# Mutations in a nanobody designed against an Arm DNA-binding domain

Target, an Arm DNA-binding domain-containing protein from Flavobacteriales (possibly one domain of it): MEIHKLNLLFIISRSRTNKQGLAPINCRLTYKEQRKQFATGLFIKPIHWQNSEQRAHPPNEENNFINTQVSLIQKALFTFYSSKIRNKI

Starting nanobody: QVQLVETGGGLVQPGGSLKLSCAASGSIFSNSFVGWYRQAPGKQRELVATMFLAGGVFSEDSVKGRFTISRDNAKNTVYLQMNSLKPEDTAVYYCNALTASGGGRDYWGQGTQVTVSS

Residues are numbered sequentially along each chain, without an antibody numbering scheme. All structures and binding effects described here were computed, and none was measured.

The site comprised a helical face of the target, including Leu72, Ile73, Lys75, Ala76 and Phe80, and neighbouring strand and loop residues, including Phe38 and Thr40 to Leu42. The binder's CDR1, CDR3 and framework met the helical face, while CDR2 lay mainly along the strand and loop. Each trial was built on and compared with the best design so far, termed the reference.

## Trial 1: Phe33Asn/Gly104Tyr

With Phe33Asn/Gly104Tyr introduced, predicted affinity rose. In CDR1, Phe33 had packed against target Leu72, Ile73 and Ala76, whereas Asn33 only grazed the helix. In CDR3, Tyr104 settled against target Leu72 and Lys75, where glycine had only brushed the lysine. A ring suits these aliphatic surfaces, although neither mutation was tested alone. Both were carried forward.

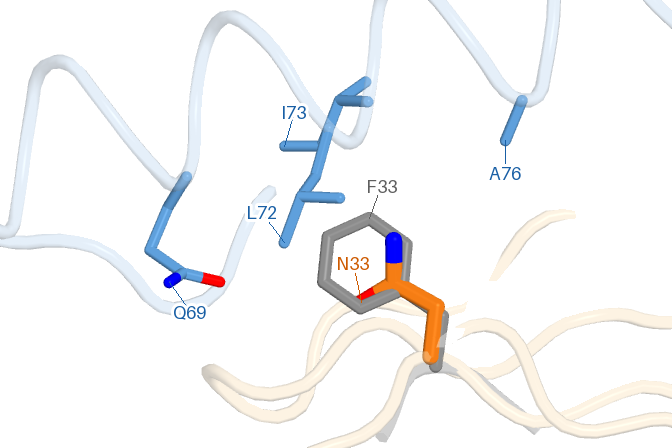
Phe33Asn near target Gln69, Leu72, Ile73 and Ala76, with the old side chain gray, the new one orange and target residues blue. Each close-up shows one of several predicted models, with close polar atoms joined by dashes; some don't hold up in repeat predictions, and the text doesn't count them.

## Trial 2: Ala54Leu/Phe58Tyr

Per the model, Ala54Leu/Phe58Tyr probably impaired recognition of the target. In the reference's CDR2, Ala54 rested on target Gly41 and Leu42, and Phe58 on target Leu29, Lys36, Phe38 and Leu77. The mutant could not be placed reliably, so crowding at 54 and a hydroxyl in nonpolar surroundings at 58 remained conjectures. Neither mutation was kept.

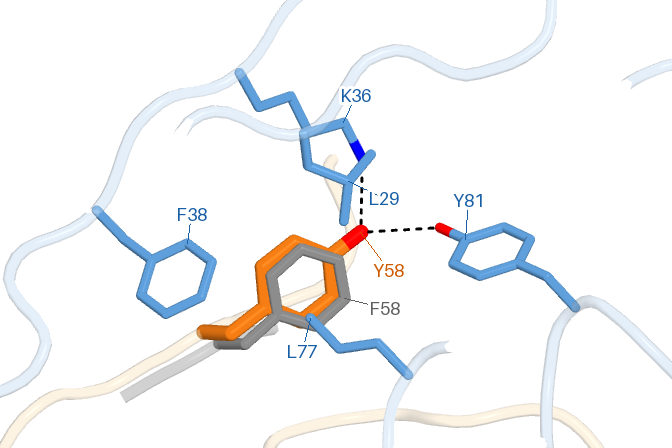
Phe58Tyr with target Leu29, Lys36, Phe38, Leu77 and Tyr81.

## Trial 3: Gly56Tyr

For mutant Gly56Tyr, predicted binding was greatly diminished. Gly56, in CDR2, had formed a backbone-to-backbone hydrogen bond with target Thr40, and the mutant had no dependable bound arrangement. Such close approach of main chains may leave no room for a large side chain. Glycine was retained.

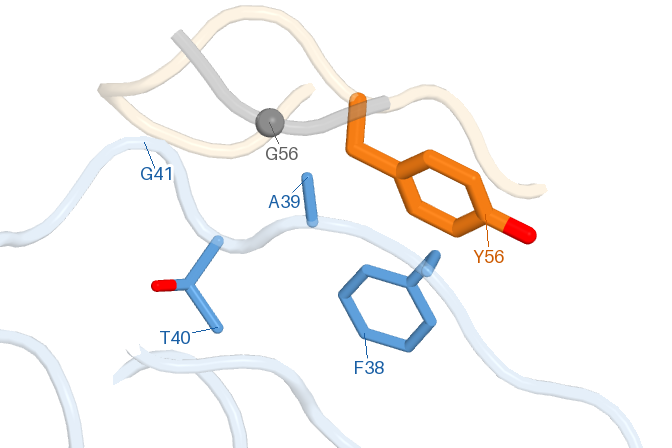
Gly56Tyr beside target Phe38 to Gly41.

## Trial 4: Asn33Met/Gly56Leu

The binder bearing Asn33Met/Gly56Leu was predicted to bind far worse than the reference. Asn33 had touched the target helix only lightly, while Gly56 had paired with target Thr40. The mutant's position was uncertain. Bulk at 56 was again the likely problem, though Met33 could not be assessed separately. Both mutations were dropped.

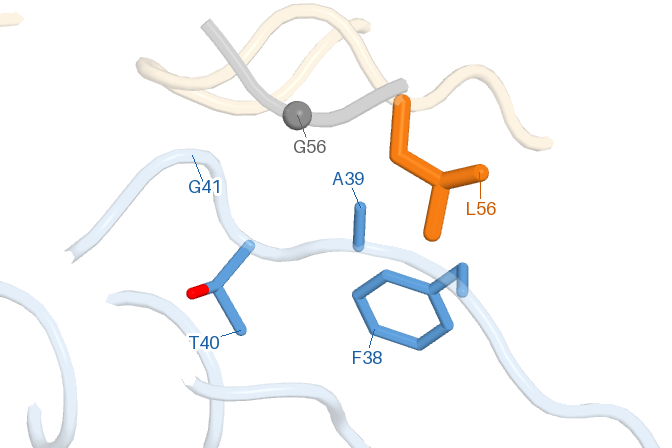
Gly56Leu beside target Phe38 to Gly41.

## Trial 5: Leu53Thr/Asp106Glu

Leu53Thr/Asp106Glu strengthened the modelled interaction. In CDR2, Leu53 had packed on target Phe65 and Gln69. Thr53 gave up the former but both packed against and hydrogen-bonded to Gln69, whose amide suits a polar partner. In CDR3, Glu106 just reached target Thr79, whereas aspartate had made no stable contact.

Elsewhere, binder Asn33 gained a hydrogen bond to the backbone of target Leu72, and framework Gln44 packed on target Asn87. The double mutant became the reference.

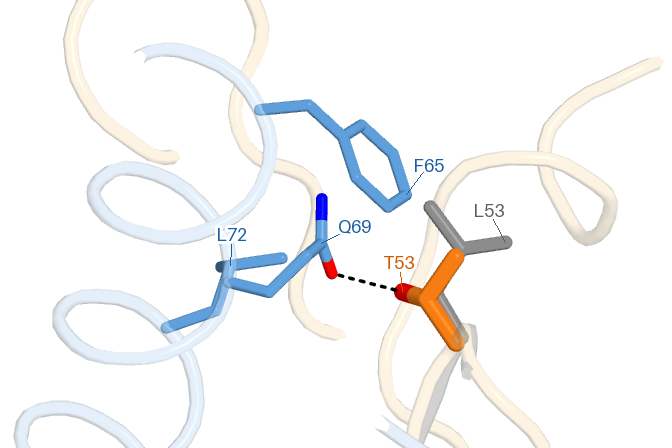
Leu53Thr with target Phe65, Gln69 and Leu72.

## Trial 6: Ala100Ser

With Ala100Ser introduced, computed affinity held about steady. Both residues at this CDR3 position packed on target Leu72, and the added hydroxyl appeared to matter little. The reference kept alanine.

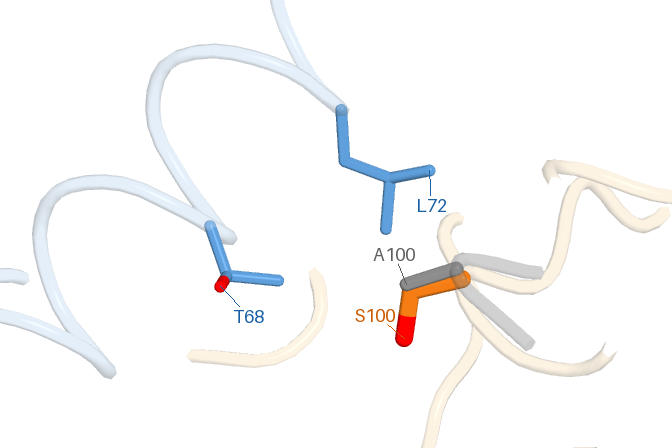
Ala100Ser with target Thr68 and Leu72.

## Trial 7: Thr53Ser/Tyr104Trp

According to the model, Thr53Ser/Tyr104Trp probably impaired recognition severely. Ser53 kept the hydrogen bond to target Gln69 but, lacking threonine's methyl group, lost the packing. Trp104 added target Ser71 to the Leu72 and Lys75 contacts, while the salt bridge between binder Asp61 and target Lys36 disappeared. These changes did not clearly account for so large a decline. The pair was discarded.

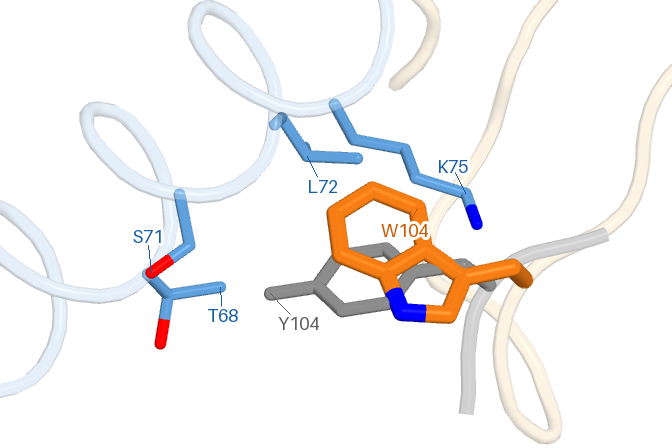
Tyr104Trp with target Thr68, Ser71, Leu72 and Lys75.

## Trial 8: Phe58Gly

For mutant Phe58Gly, computed binding was sharply diminished. Phe58 had covered target Leu29, Lys36 and Phe38, but glycine scarcely reached Phe38, and binder Asp61 lost its salt bridge. New packing by binder Leu47 on target Phe38, and by binder Phe52 on target Ala39 and Thr40, did not compensate. The patch apparently needed a nonpolar side chain, and Phe58 was retained.

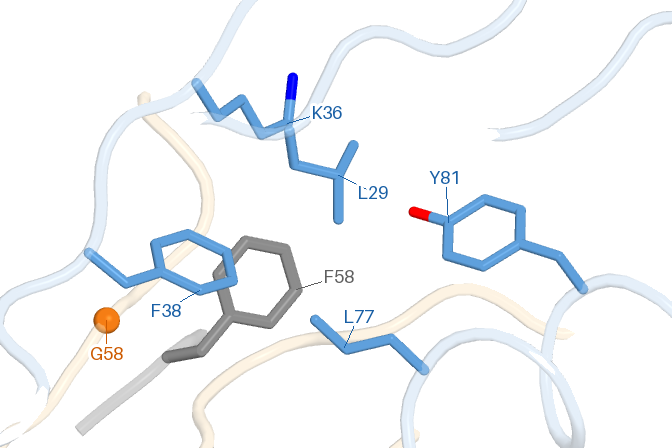
Phe58Gly with target Leu29, Lys36, Phe38, Leu77 and Tyr81.

## Trial 9: Thr53Asn/Glu106Pro

The binder bearing Thr53Asn/Glu106Pro was expected to bind worse than the reference. Asn53 preserved both the hydrogen bond and the packing with target Gln69, while Pro106 lost the marginal contact with target Thr79. Proline may also have constrained CDR3, but the contacts explained little. Neither mutation was adopted.

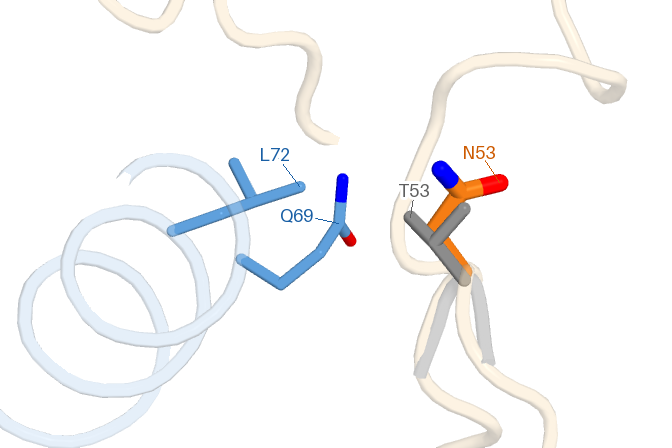
Thr53Asn with target Gln69 and Leu72.

## Trial 10: Ala100Ile/Glu106Asp

Ala100Ile/Glu106Asp weakened the predicted interaction. Ile100 packed on target Leu72 as alanine had, gaining no partner for its extra bulk, and the shorter Asp106 no longer reached target Thr79. Either could have contributed, and the reference stood.

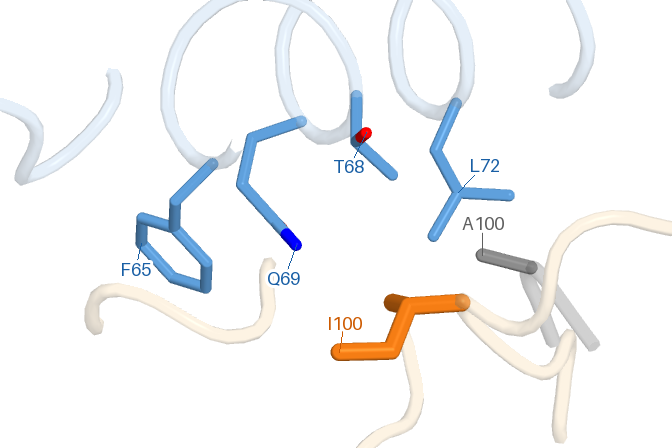
Ala100Ile with target Phe65, Thr68, Gln69 and Leu72.

## Trial 11: Leu98Ile/Tyr104Asn

With Leu98Ile/Tyr104Asn introduced, modelled affinity fell. In CDR3, Leu98 had spanned target Leu72, Lys75 and Ala76, whereas isoleucine, branched nearer the backbone, packed only on Ala76. Asn104 still met target Leu72 but exchanged packing on Lys75 for a backbone hydrogen bond. Binder Gln44 and Ala100 also lost their packing on target Asn87 and Leu72, respectively. Reduced coverage of the helical face was a plausible cause, and the pair was set aside.

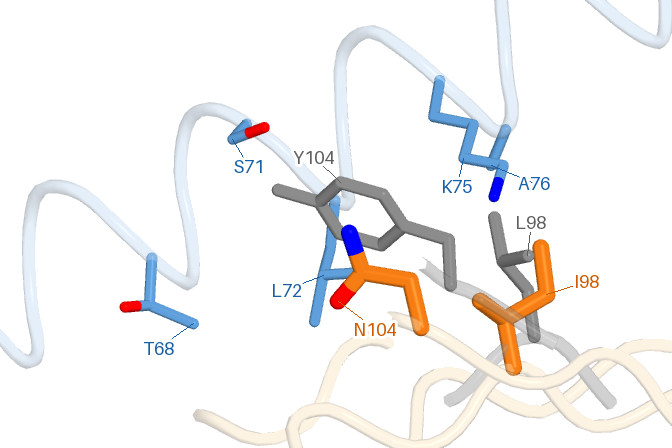
Leu98Ile/Tyr104Asn with target Thr68, Ser71, Leu72, Lys75 and Ala76.

## Trial 12: Leu98Ile/Tyr104Leu

Per the model, Leu98Ile/Tyr104Leu probably impaired recognition. Leu104 kept both of tyrosine's partners, target Leu72 and Lys75, while Ile98 was again confined to target Ala76. This pointed toward lost reach at 98, without excluding a cost from removing the ring. The reference was unchanged.

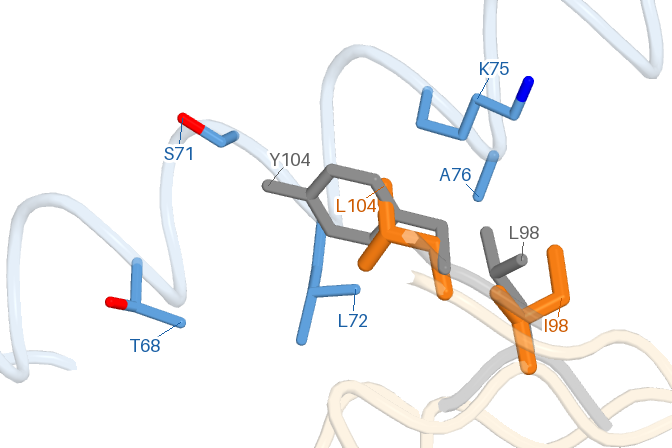
Leu98Ile/Tyr104Leu with target Thr68, Ser71, Leu72, Lys75 and Ala76.

## Trial 13: Asn33Tyr/Gly56Leu

For mutant Asn33Tyr/Gly56Leu, predicted binding was greatly diminished. The replaced residues had each hydrogen-bonded to the target backbone, Asn33 at Leu72 and Gly56 at Thr40. As with the earlier replacements of Gly56, no trustworthy complex emerged, so little could be inferred about Tyr33. Neither mutation was kept.

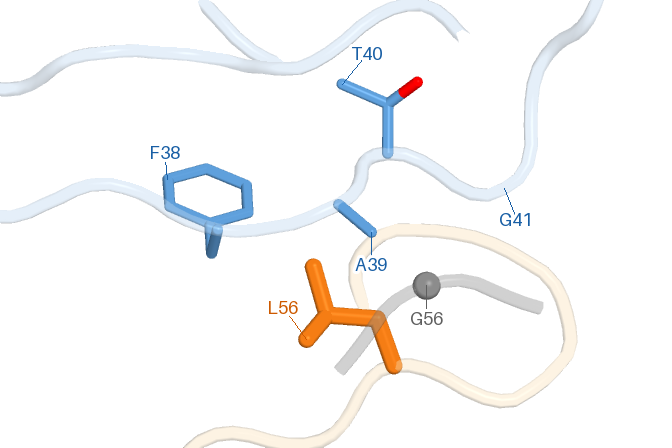
Gly56Leu alongside target Phe38 to Gly41.

## Trial 14: Ala54Tyr

The binder bearing Ala54Tyr was predicted to bind far worse than the reference. Alanine had fitted against target Gly41 and Leu42, and the mutant could not be positioned with confidence. Together with trial 2, this suggested that the target loop left space for only a small residue. Alanine was retained.

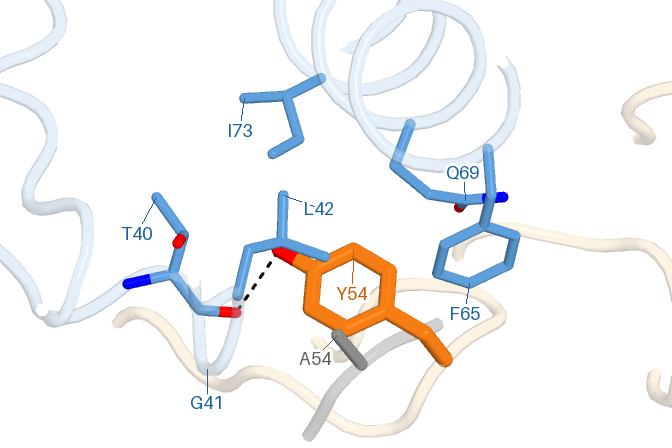
Ala54Tyr with target Thr40, Gly41, Leu42, Phe65, Gln69 and Ile73.

## Trial 15: Phe58Leu/Ala100Ser

Phe58Leu/Ala100Ser strengthened the computed interaction. Leu58 packed on target Phe38 but no longer on Leu29 or Lys36, and the salt bridge from binder Asp61 was lost. Ser100 stayed against target Leu72.

Because Ala100Ser alone had been about neutral, Leu58 was the likelier source of the gain, which the contacts did not explain. Unlike glycine, leucine did keep nonpolar cover on target Phe38. Both mutations were carried forward.

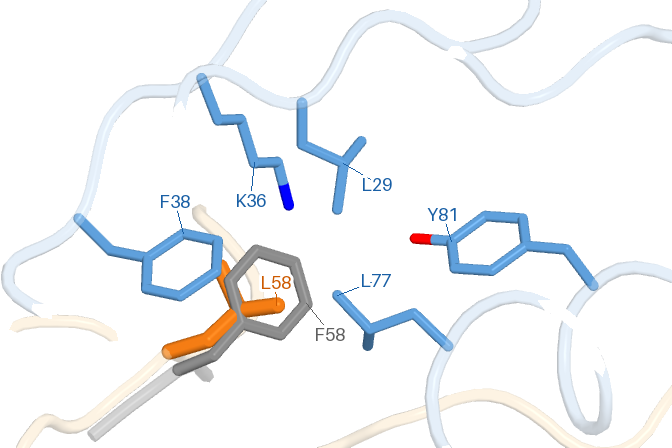
Phe58Leu with target Leu29, Lys36, Phe38, Leu77 and Tyr81.

## Trial 16: Leu98Met

With Leu98Met introduced, predicted affinity rose. Methionine kept leucine's packing on target Leu72, Lys75 and Ala76 and extended it to Thr79. Its long, flexible side chain probably followed the helix surface more fully. This mutant became the reference.

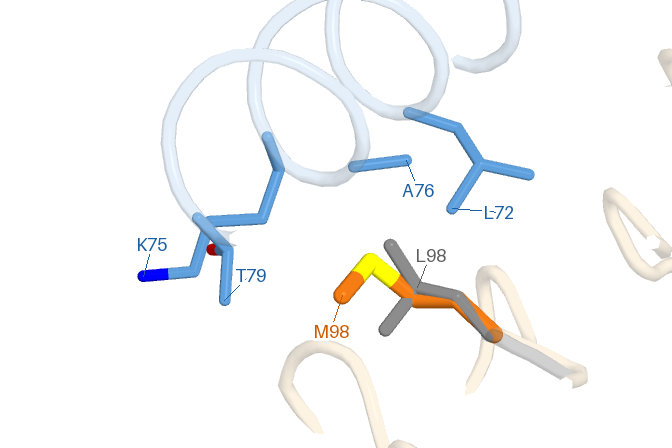
Leu98Met with target Leu72, Lys75, Ala76 and Thr79.

## Trial 17: Met98Asp/Thr99Val

In the model, Met98Asp/Thr99Val probably impaired recognition severely. Asp98 gave up methionine's broad packing and only skimmed target Ala76, while Val99 lost threonine's faint contact with target Leu72. A short, charged side chain facing largely nonpolar surface was the likelier cause, although it was not isolated. Both mutations were dropped.

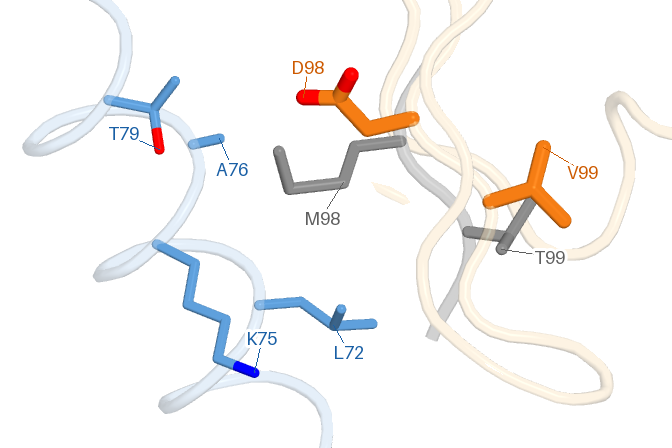
Met98Asp/Thr99Val with target Leu72, Lys75, Ala76 and Thr79.

## The final design

The best design was that of trial 16, Phe33Asn/Leu53Thr/Phe58Leu/Leu98Met/Ala100Ser/Gly104Tyr/Asp106Glu. It was predicted to bind far better than the starting nanobody, with a confidently modelled interface.

Final sequence: QVQLVETGGGLVQPGGSLKLSCAASGSIFSNSNVGWYRQAPGKQRELVATMFTAGGVLSEDSVKGRFTISRDNAKNTVYLQMNSLKPEDTAVYYCNAMTSSGGYREYWGQGTQVTVSS

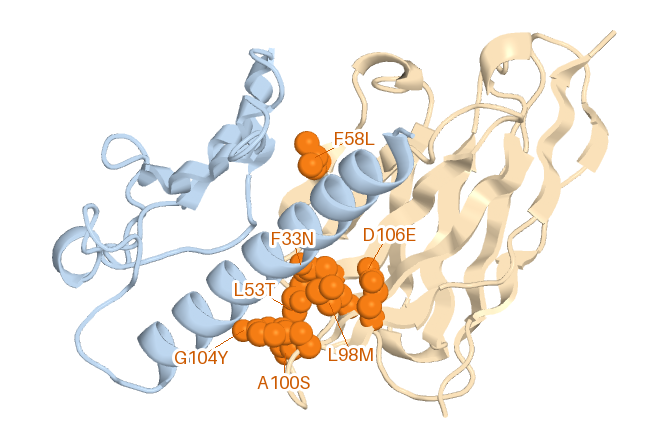
The final complex, with the target pale blue, the binder pale orange and side chains that differ from the start as orange spheres.

## What the predictions favor

On the target helix around Leu72, Lys75, Ala76 and Thr79, the predictions favored a long, flexible, nonpolar side chain at binder position 98, best supplied by methionine. They also favored tyrosine at 104 and, at 53, threonine bonding to and packing on target Gln69, though both were only varied alongside other mutations. Asn33, alanine or serine at 100, and Glu106 accompanied these, without proven individual benefit.

Along the target strand and loop, they favored Gly56 pairing with the backbone of Thr40, a small Ala54 against Gly41 and Leu42, and a nonpolar residue such as Leu58 on Phe38.

Several unmutated binder residues also carried the final interface. Phe52 packed on target Phe38 and Ile73, and Tyr37 and Leu47 on target Phe80. Gln44 hydrogen-bonded to the backbone of target Lys84, and Glu60 formed a salt bridge with target Lys36.

The predictions argued most clearly against bulky residues at binder positions 54 and 56 and against removing the side chain at 58. Less directly, they argued against isoleucine or aspartate at 98.